Interviewer: The target is the gliding motility protein GldC from Bacteroidota: MAEDISEIRINVTLDSDKIPSKITWSASDKGPDSKSEAKAILLSLFDVEQKDTLKIDLWTKEMQVNEMDRFFYNTLRALADTYVRATGNEKLAGAMQQFAAYFGEQSEVLKKETKS

The starting minibinder is: GVSPREKRRQLRIMRAYAREIRRLAARVDAAARRVDSSDLVIAELLLASVRNHLYSMRKAHERGDARSFRGHARGLRSAARQFEKIIRIVEAQ

Predicted structure:
Amino acid sequence: MAEDISEIRINVTLDSDKIPSKITWSASDKGPDSKSEAKAILLSLFDVEQKDTLKIDLWTKEMQVNEMDRFFYNTLRALADTYVRATGNEKLAGAMQQFAAYFGEQSEVLKKETKS
Amino acid sequence: GVSPREKRRQLRIMRAYAREIRRLAARVDAAARRVDSSDLVIAELLLASVRNHLYSMRKAHERGDARSFRGHARGLRSAARQFEKIIRIVEAQ
Repeated sequence: MAEDISEIRINVTLDSDKIPSKITWSASDKGPDSKSEAKAILLSLFDVEQKDTLKIDLWTKEMQVNEMDRFFYNTLRALADTYVRATGNEKLAGAMQQFAAYFGEQSEVLKKETKS
Repeated sequence: GVSPREKRRQLRIMRAYAREIRRLAARVDAAARRVDSSDLVIAELLLASVRNHLYSMRKAHERGDARSFRGHARGLRSAARQFEKIIRIVEAQ
């Protein structure tokens, strides 16, 4: 009997006030000492039983506003891409991409990016 | 820019949420004495998200930013609703 299981592991360290101080993650195709660090996570799970979205959003105190703006900008674009691949709805995905561009300009993320 | 009356109102709101967080934390502690499950870990992380929002509310209060204060209050309530769904599952185990 063979099972093809892939694992993503996320560890959240809480400080004395129970606020996230460190977030690490790894994937099963990496070695045991292969860990990456993150300052924020946006996790969405569509729960089978509840038929609804469980959202777990966390960030460390060291996450800065400009980093959050970049994180959200890139996330918005990625969501639009995922949506069109999953549904074929080019109209809504295009509207999502237009909002992401607006977000990038209003939050000044696009102003800070280099050409190369 | 926030009036003294609004500042006092914000303090009352934050104190109420701090009391609510203590009650939610007590439920986690009680459950942790009975079970060791992934649902409990999820509940703990959702409570951490609630605390993220209260911390941000305190910062918004300190700088007189009423809009940010209200936004984080809404985020706190959303995370607390998610916590309630999960902790009930844990409490039934």

Designer: All the structures and outcomes here are computed predictions, and none is a laboratory measurement.

Interviewer: What happens with S49→I and K85→H in the binder?

Designer: The design is predicted to bind far worse, with no reliable placement on the target. S49, in helix 2, hydrogen-bonds to the backbone of target D57, while K85, in helix 3, only grazes target D52. Isoleucine is bulkier than serine and lacks its hydroxyl, which may matter, but the two effects can't be separated.

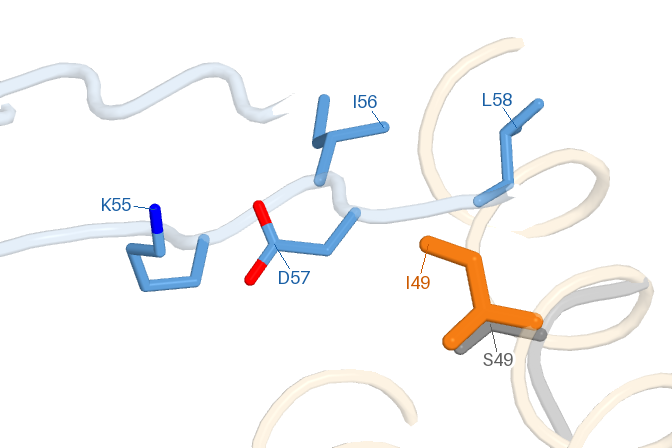
Binder S49→I beside target K55, I56, D57 and L58, with the old side chain gray, the new one orange and target residues blue. Only one of the repeated predictions is pictured each time, with dashes for its possible hydrogen bonds; some don't hold up in repeat predictions, and the text doesn't count them.

Interviewer: And I86→V?

Designer: Predicted binding is about the same, so the parent sequence stays. I86, in helix 3, rests against target L54, and the shorter valine hardly reaches it. That contact seems dispensable.

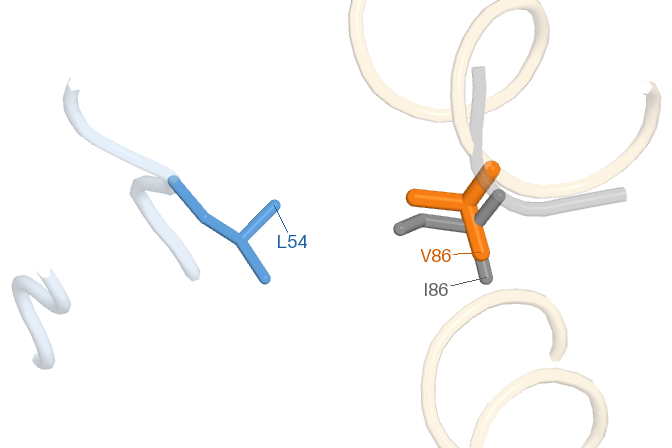
Binder I86→V with target L54.

Interviewer: What about reversing a charge with K85→D?

Designer: It is computed to be roughly neutral and isn't kept. The faint contact with target D52 disappears and binder I86 leaves target L54, while binder Q82 gains a hydrogen bond to the backbone of target K55. The charge at 85 appears to matter little.

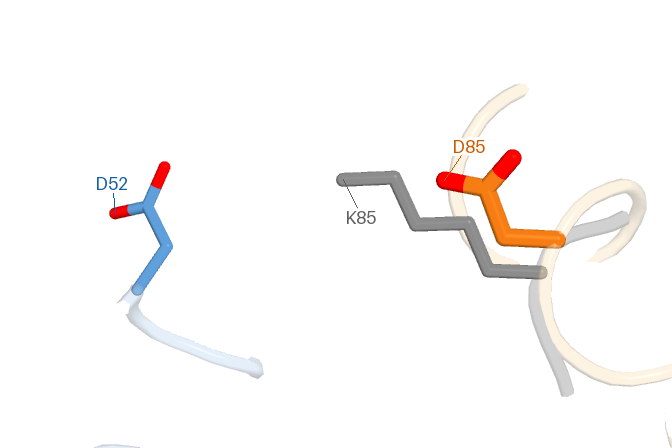
Binder K85→D with target D52.

Interviewer: How do S49→H and Q82→L fare?

Designer: They are expected to hurt badly. S49's bond to target D57 and Q82's packing from helix 3 against target L54 give way to an uncertain pose. Histidine may be too large so near the target's backbone, though the leucine could contribute.

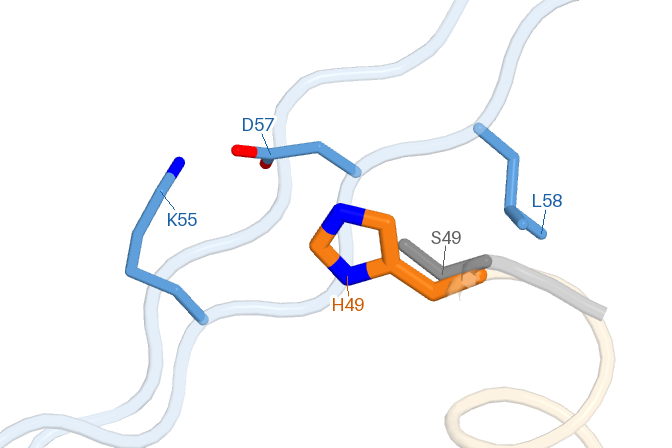
Binder S49→H with target K55, D57 and L58.

Interviewer: And R51→K with H53→F, both in helix 2?

Designer: The pair is computed to be unfavorable. In the parent sequence, R51 lies against K18 in a target loop, and H53 brushes target W59. Lysine keeps the charge and phenylalanine keeps a ring, yet no dependable complex emerges. The contacts don't reveal why.

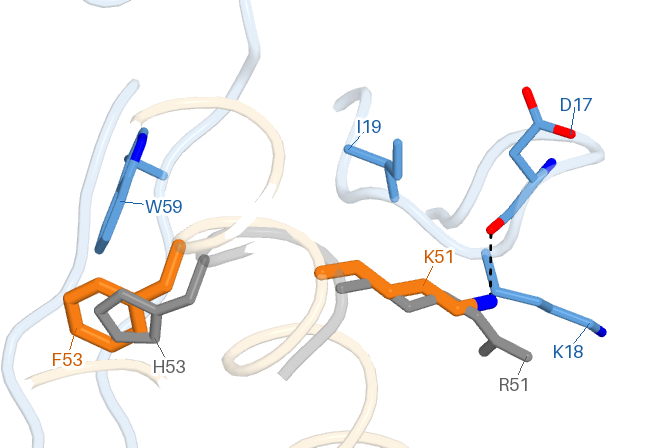
Binder R51→K and H53→F with target D17, K18, I19 and W59.

Interviewer: Suppose S49→I comes with Y55→N?

Designer: That design is predicted to bind much worse, and its position is unresolved. Besides losing serine's hydroxyl, helix 2 gives up the tyrosine ring lying against target I19 and K61, which small, polar asparagine would struggle to replace. Every design replacing S49 so far fares poorly, but each carries a second substitution.

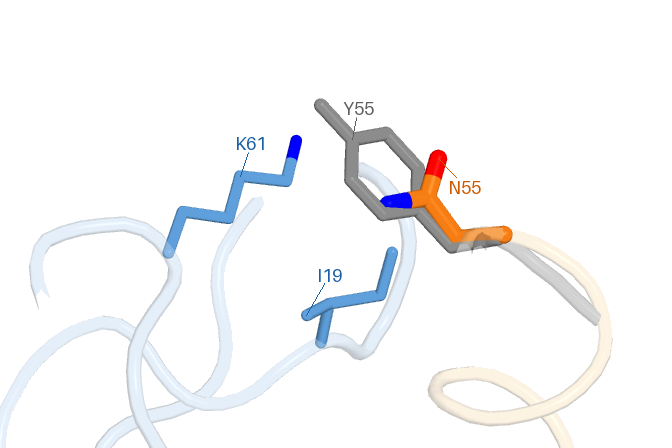
Binder Y55→N, with the variant laid onto the earlier design's pose, beside target I19 and K61.

Interviewer: What do L45→P and L46→I do?

Designer: They are computed to be strongly unfavorable, leaving no convincing pose. These helix 2 leucines cover hydrophobic residues on the target's strands: L45 meets V12 and L58, and L46 meets L54 and I56. Proline interrupts a helix's backbone hydrogen bonds, and isoleucine favors helices less than leucine does, so the helix itself may suffer.

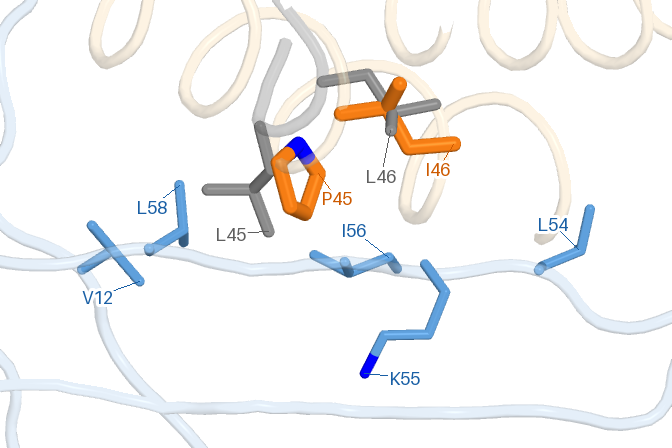
Binder L45→P and L46→I with target V12, L54, K55, I56 and L58.

Interviewer: And aromatics there, L45→Y and L46→W?

Designer: Predicted binding is again far worse, and the leucines' contacts give way to no clear arrangement. Large, rigid rings may not fit against those strands, so hydrophobic character alone seems insufficient.

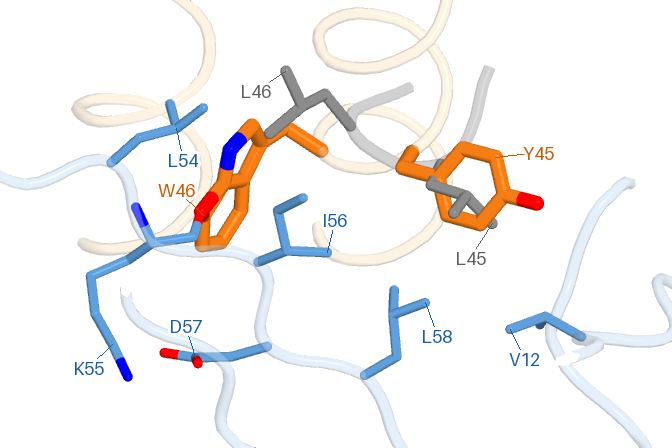
Binder L45→Y and L46→W with target V12, L54, K55, I56, D57 and L58.

Interviewer: What about R51→A with S56→E?

Designer: This design is predicted to bind better and becomes the parent sequence. A51 keeps arginine's contact with target K18 and adds I19. E56, also in helix 2, hydrogen-bonds to target W59, which serine only skimmed. Elsewhere, binder A48 picks up target L14, Q82 bonds to target K55's backbone, and I86 leaves target L54. Removing a positive charge beside K18 could help, as could the new bond to W59, but neither substitution appears alone.

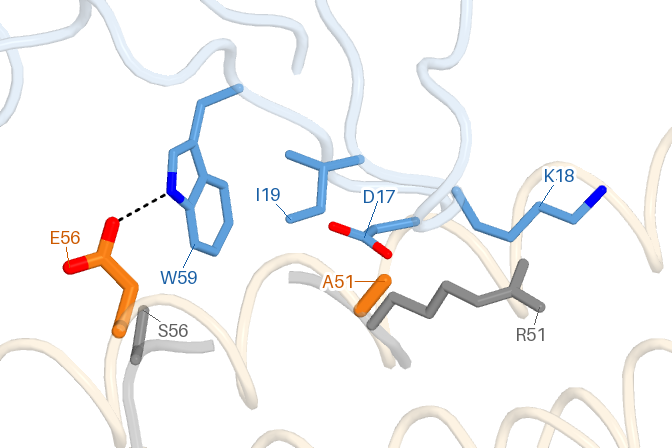
Binder R51→A and S56→E with target D17, K18, I19 and W59.

Interviewer: How does N52→E do on that background?

Designer: It is expected to hurt, so it is dropped. N52, in helix 2, packs against target P20 and W59 and hydrogen-bonds to W59's backbone. Glutamate retains all that and adds another bond to W59, so the contacts don't explain the loss. Perhaps partly burying a charge among nonpolar groups costs more than the bond returns.

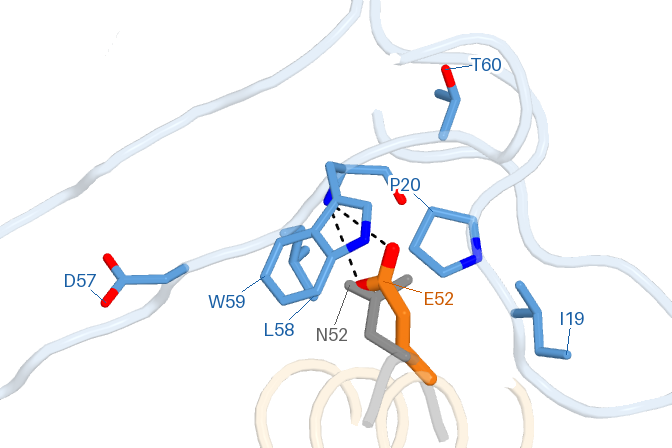
Binder N52→E with target I19, P20, D57, L58, W59 and T60.

Interviewer: And A48→E?

Designer: It is computed to be highly unfavorable, with no trustworthy pose. The methyl group of A48, in helix 2, sits against target L14 and P20. That snug, nonpolar spot probably can't accommodate a long, charged side chain.

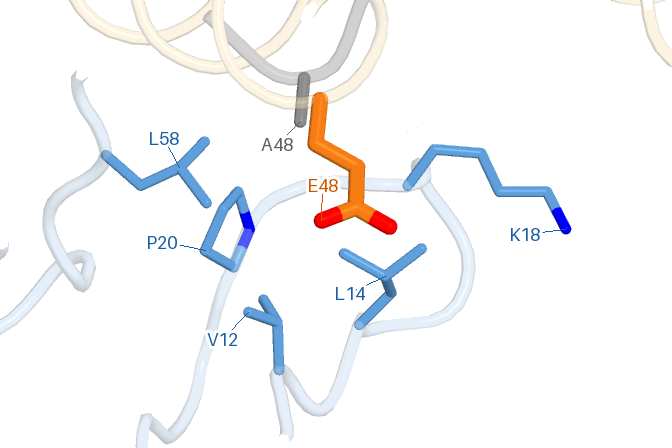
Binder A48→E with target V12, L14, K18, P20 and L58.

Interviewer: What follows from A51→P?

Designer: The design is predicted to bind far worse. Alanine lies against target K18 and I19, whereas the proline version has no settled placement. Proline probably distorts helix 2, which carries most of the interface.

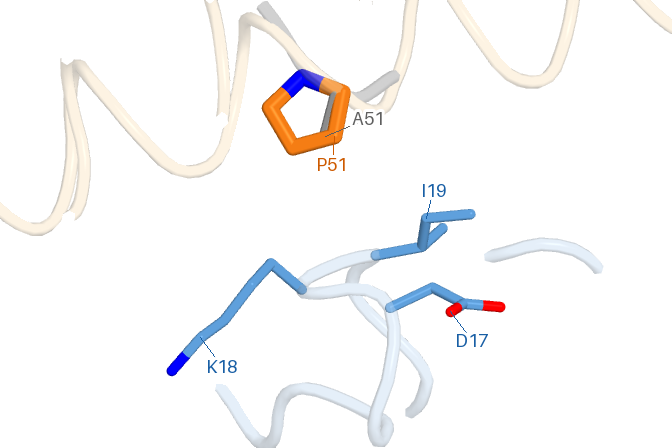
Binder A51→P with target D17, K18 and I19.

Interviewer: What about Y17→F and L24→S in binder helix 1?

Designer: They are expected to make little difference and aren't carried forward. Neither position holds a lasting contact with the target, before or after.

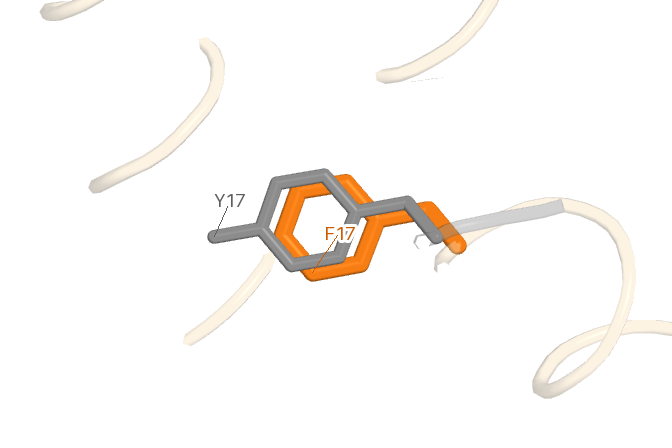
Binder Y17→F, with no target residue close enough to be drawn.

Interviewer: And N52→I together with I86→K?

Designer: The combination is expected to help, giving a new parent sequence. I52 still packs against target W59, but asparagine's backbone bond and contact with target P20 are gone. Position 86 has no stable target contact as either residue. A nonpolar side chain may suit the tryptophan, consistent with glutamate's poorer result, though the lysine's share is unknown.

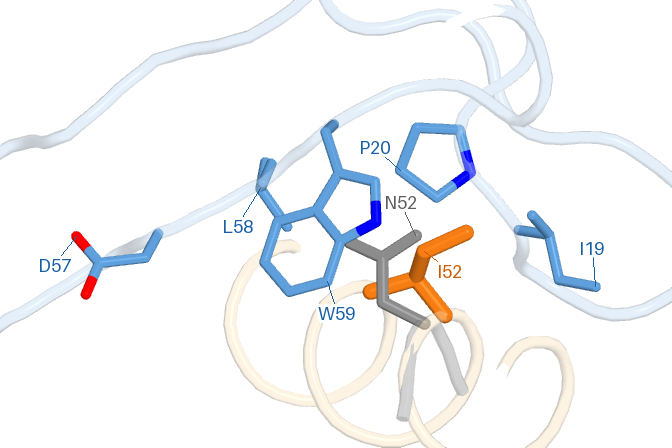
Binder N52→I with target I19, P20, D57, L58 and W59.

Interviewer: What does H53→T do?

Designer: It is computed to be favorable and joins the parent sequence. Histidine by now packs against target W59, and threonine scarcely touches it. Binder L45 gains target I56, and I52 gains target I19. Meanwhile, binder S49 and Q82 lose their bonds to the target's backbone, and E56 stops packing against W59 but keeps its hydrogen bond. A smaller residue may let helix 2 settle into better hydrophobic contact. Evidently S49's bond isn't essential, so bulk may better explain the earlier results there.

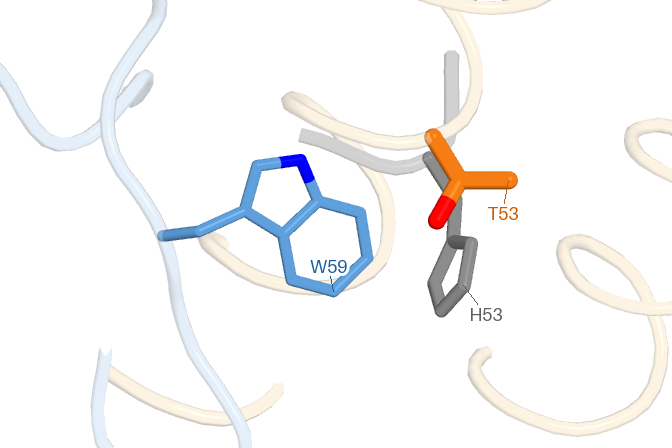
Binder H53→T with target W59.

Interviewer: And L45→E with L46→G?

Designer: That design is predicted to bind much worse. E45 still reaches target V12, I56 and L58, but puts a charge on a hydrophobic patch. L46 now only grazes target K55, and glycine loses even that while probably loosening the helix. Binder K86 gains a bond to K55's backbone, apparently too little to compensate.

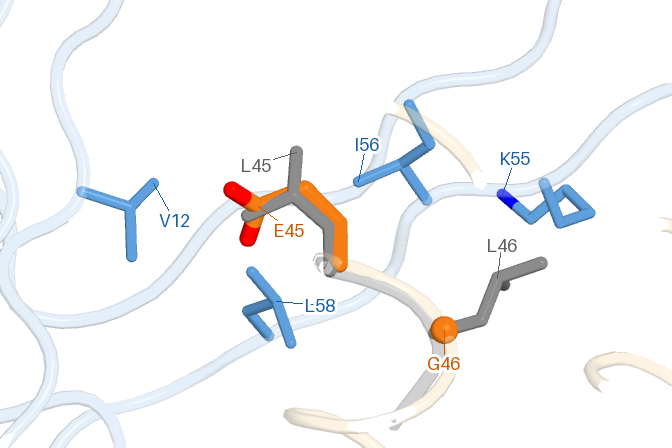
Binder L45→E and L46→G with target V12, K55, I56 and L58.

Interviewer: Which design is best overall?

Designer: The one carrying R51→A, N52→I, H53→T, S56→E and I86→K. It is predicted to bind far better than the start, with a confidently modelled interface: GVSPREKRRQLRIMRAYAREIRRLAARVDAAARRVDSSDLVIAELLLASVAITLYEMRKAHERGDARSFRGHARGLRSAARQFEKKIRIVEAQ

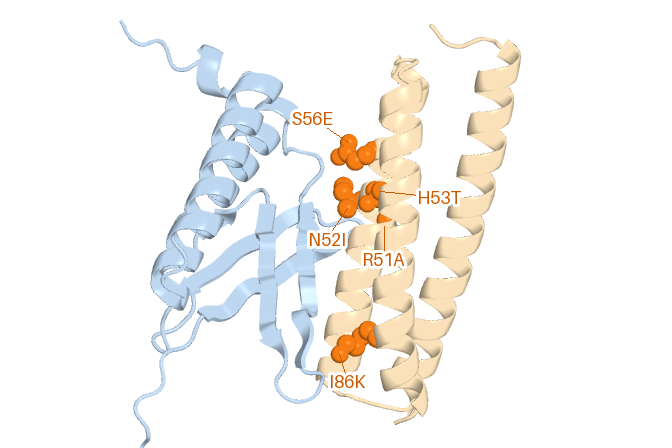
The final complex, with the target pale blue, the binder pale orange and side chains that differ from the start as orange spheres.

Interviewer: So what does this target want from a binder?

Designer: The predictions favor an intact helix 2 laying nonpolar side chains across the target's strands and neighboring loops. Binder I42 covers target L54 and I56, while L45 covers V12, I56 and L58. Small binder residues suit the loop side, with A48 against target L14 and P20, and A51 against K18. Binder I52 meets target I19 and W59, Y55 lies against K61, and E56 supplies a hydrogen bond to W59. Threonine is preferred to histidine at 53.

They disfavor proline in this helix and glutamate at 48 or 52. On evidence from paired substitutions only, they also discourage bulk at 49 and replacing leucines 45 and 46 with aromatic, charged or helix-weakening residues. Binder positions 17, 24, 85 and 86 seem more tolerant. Here, well-fitted hydrophobic packing appears to matter more for predicted binding than extra hydrogen bonds.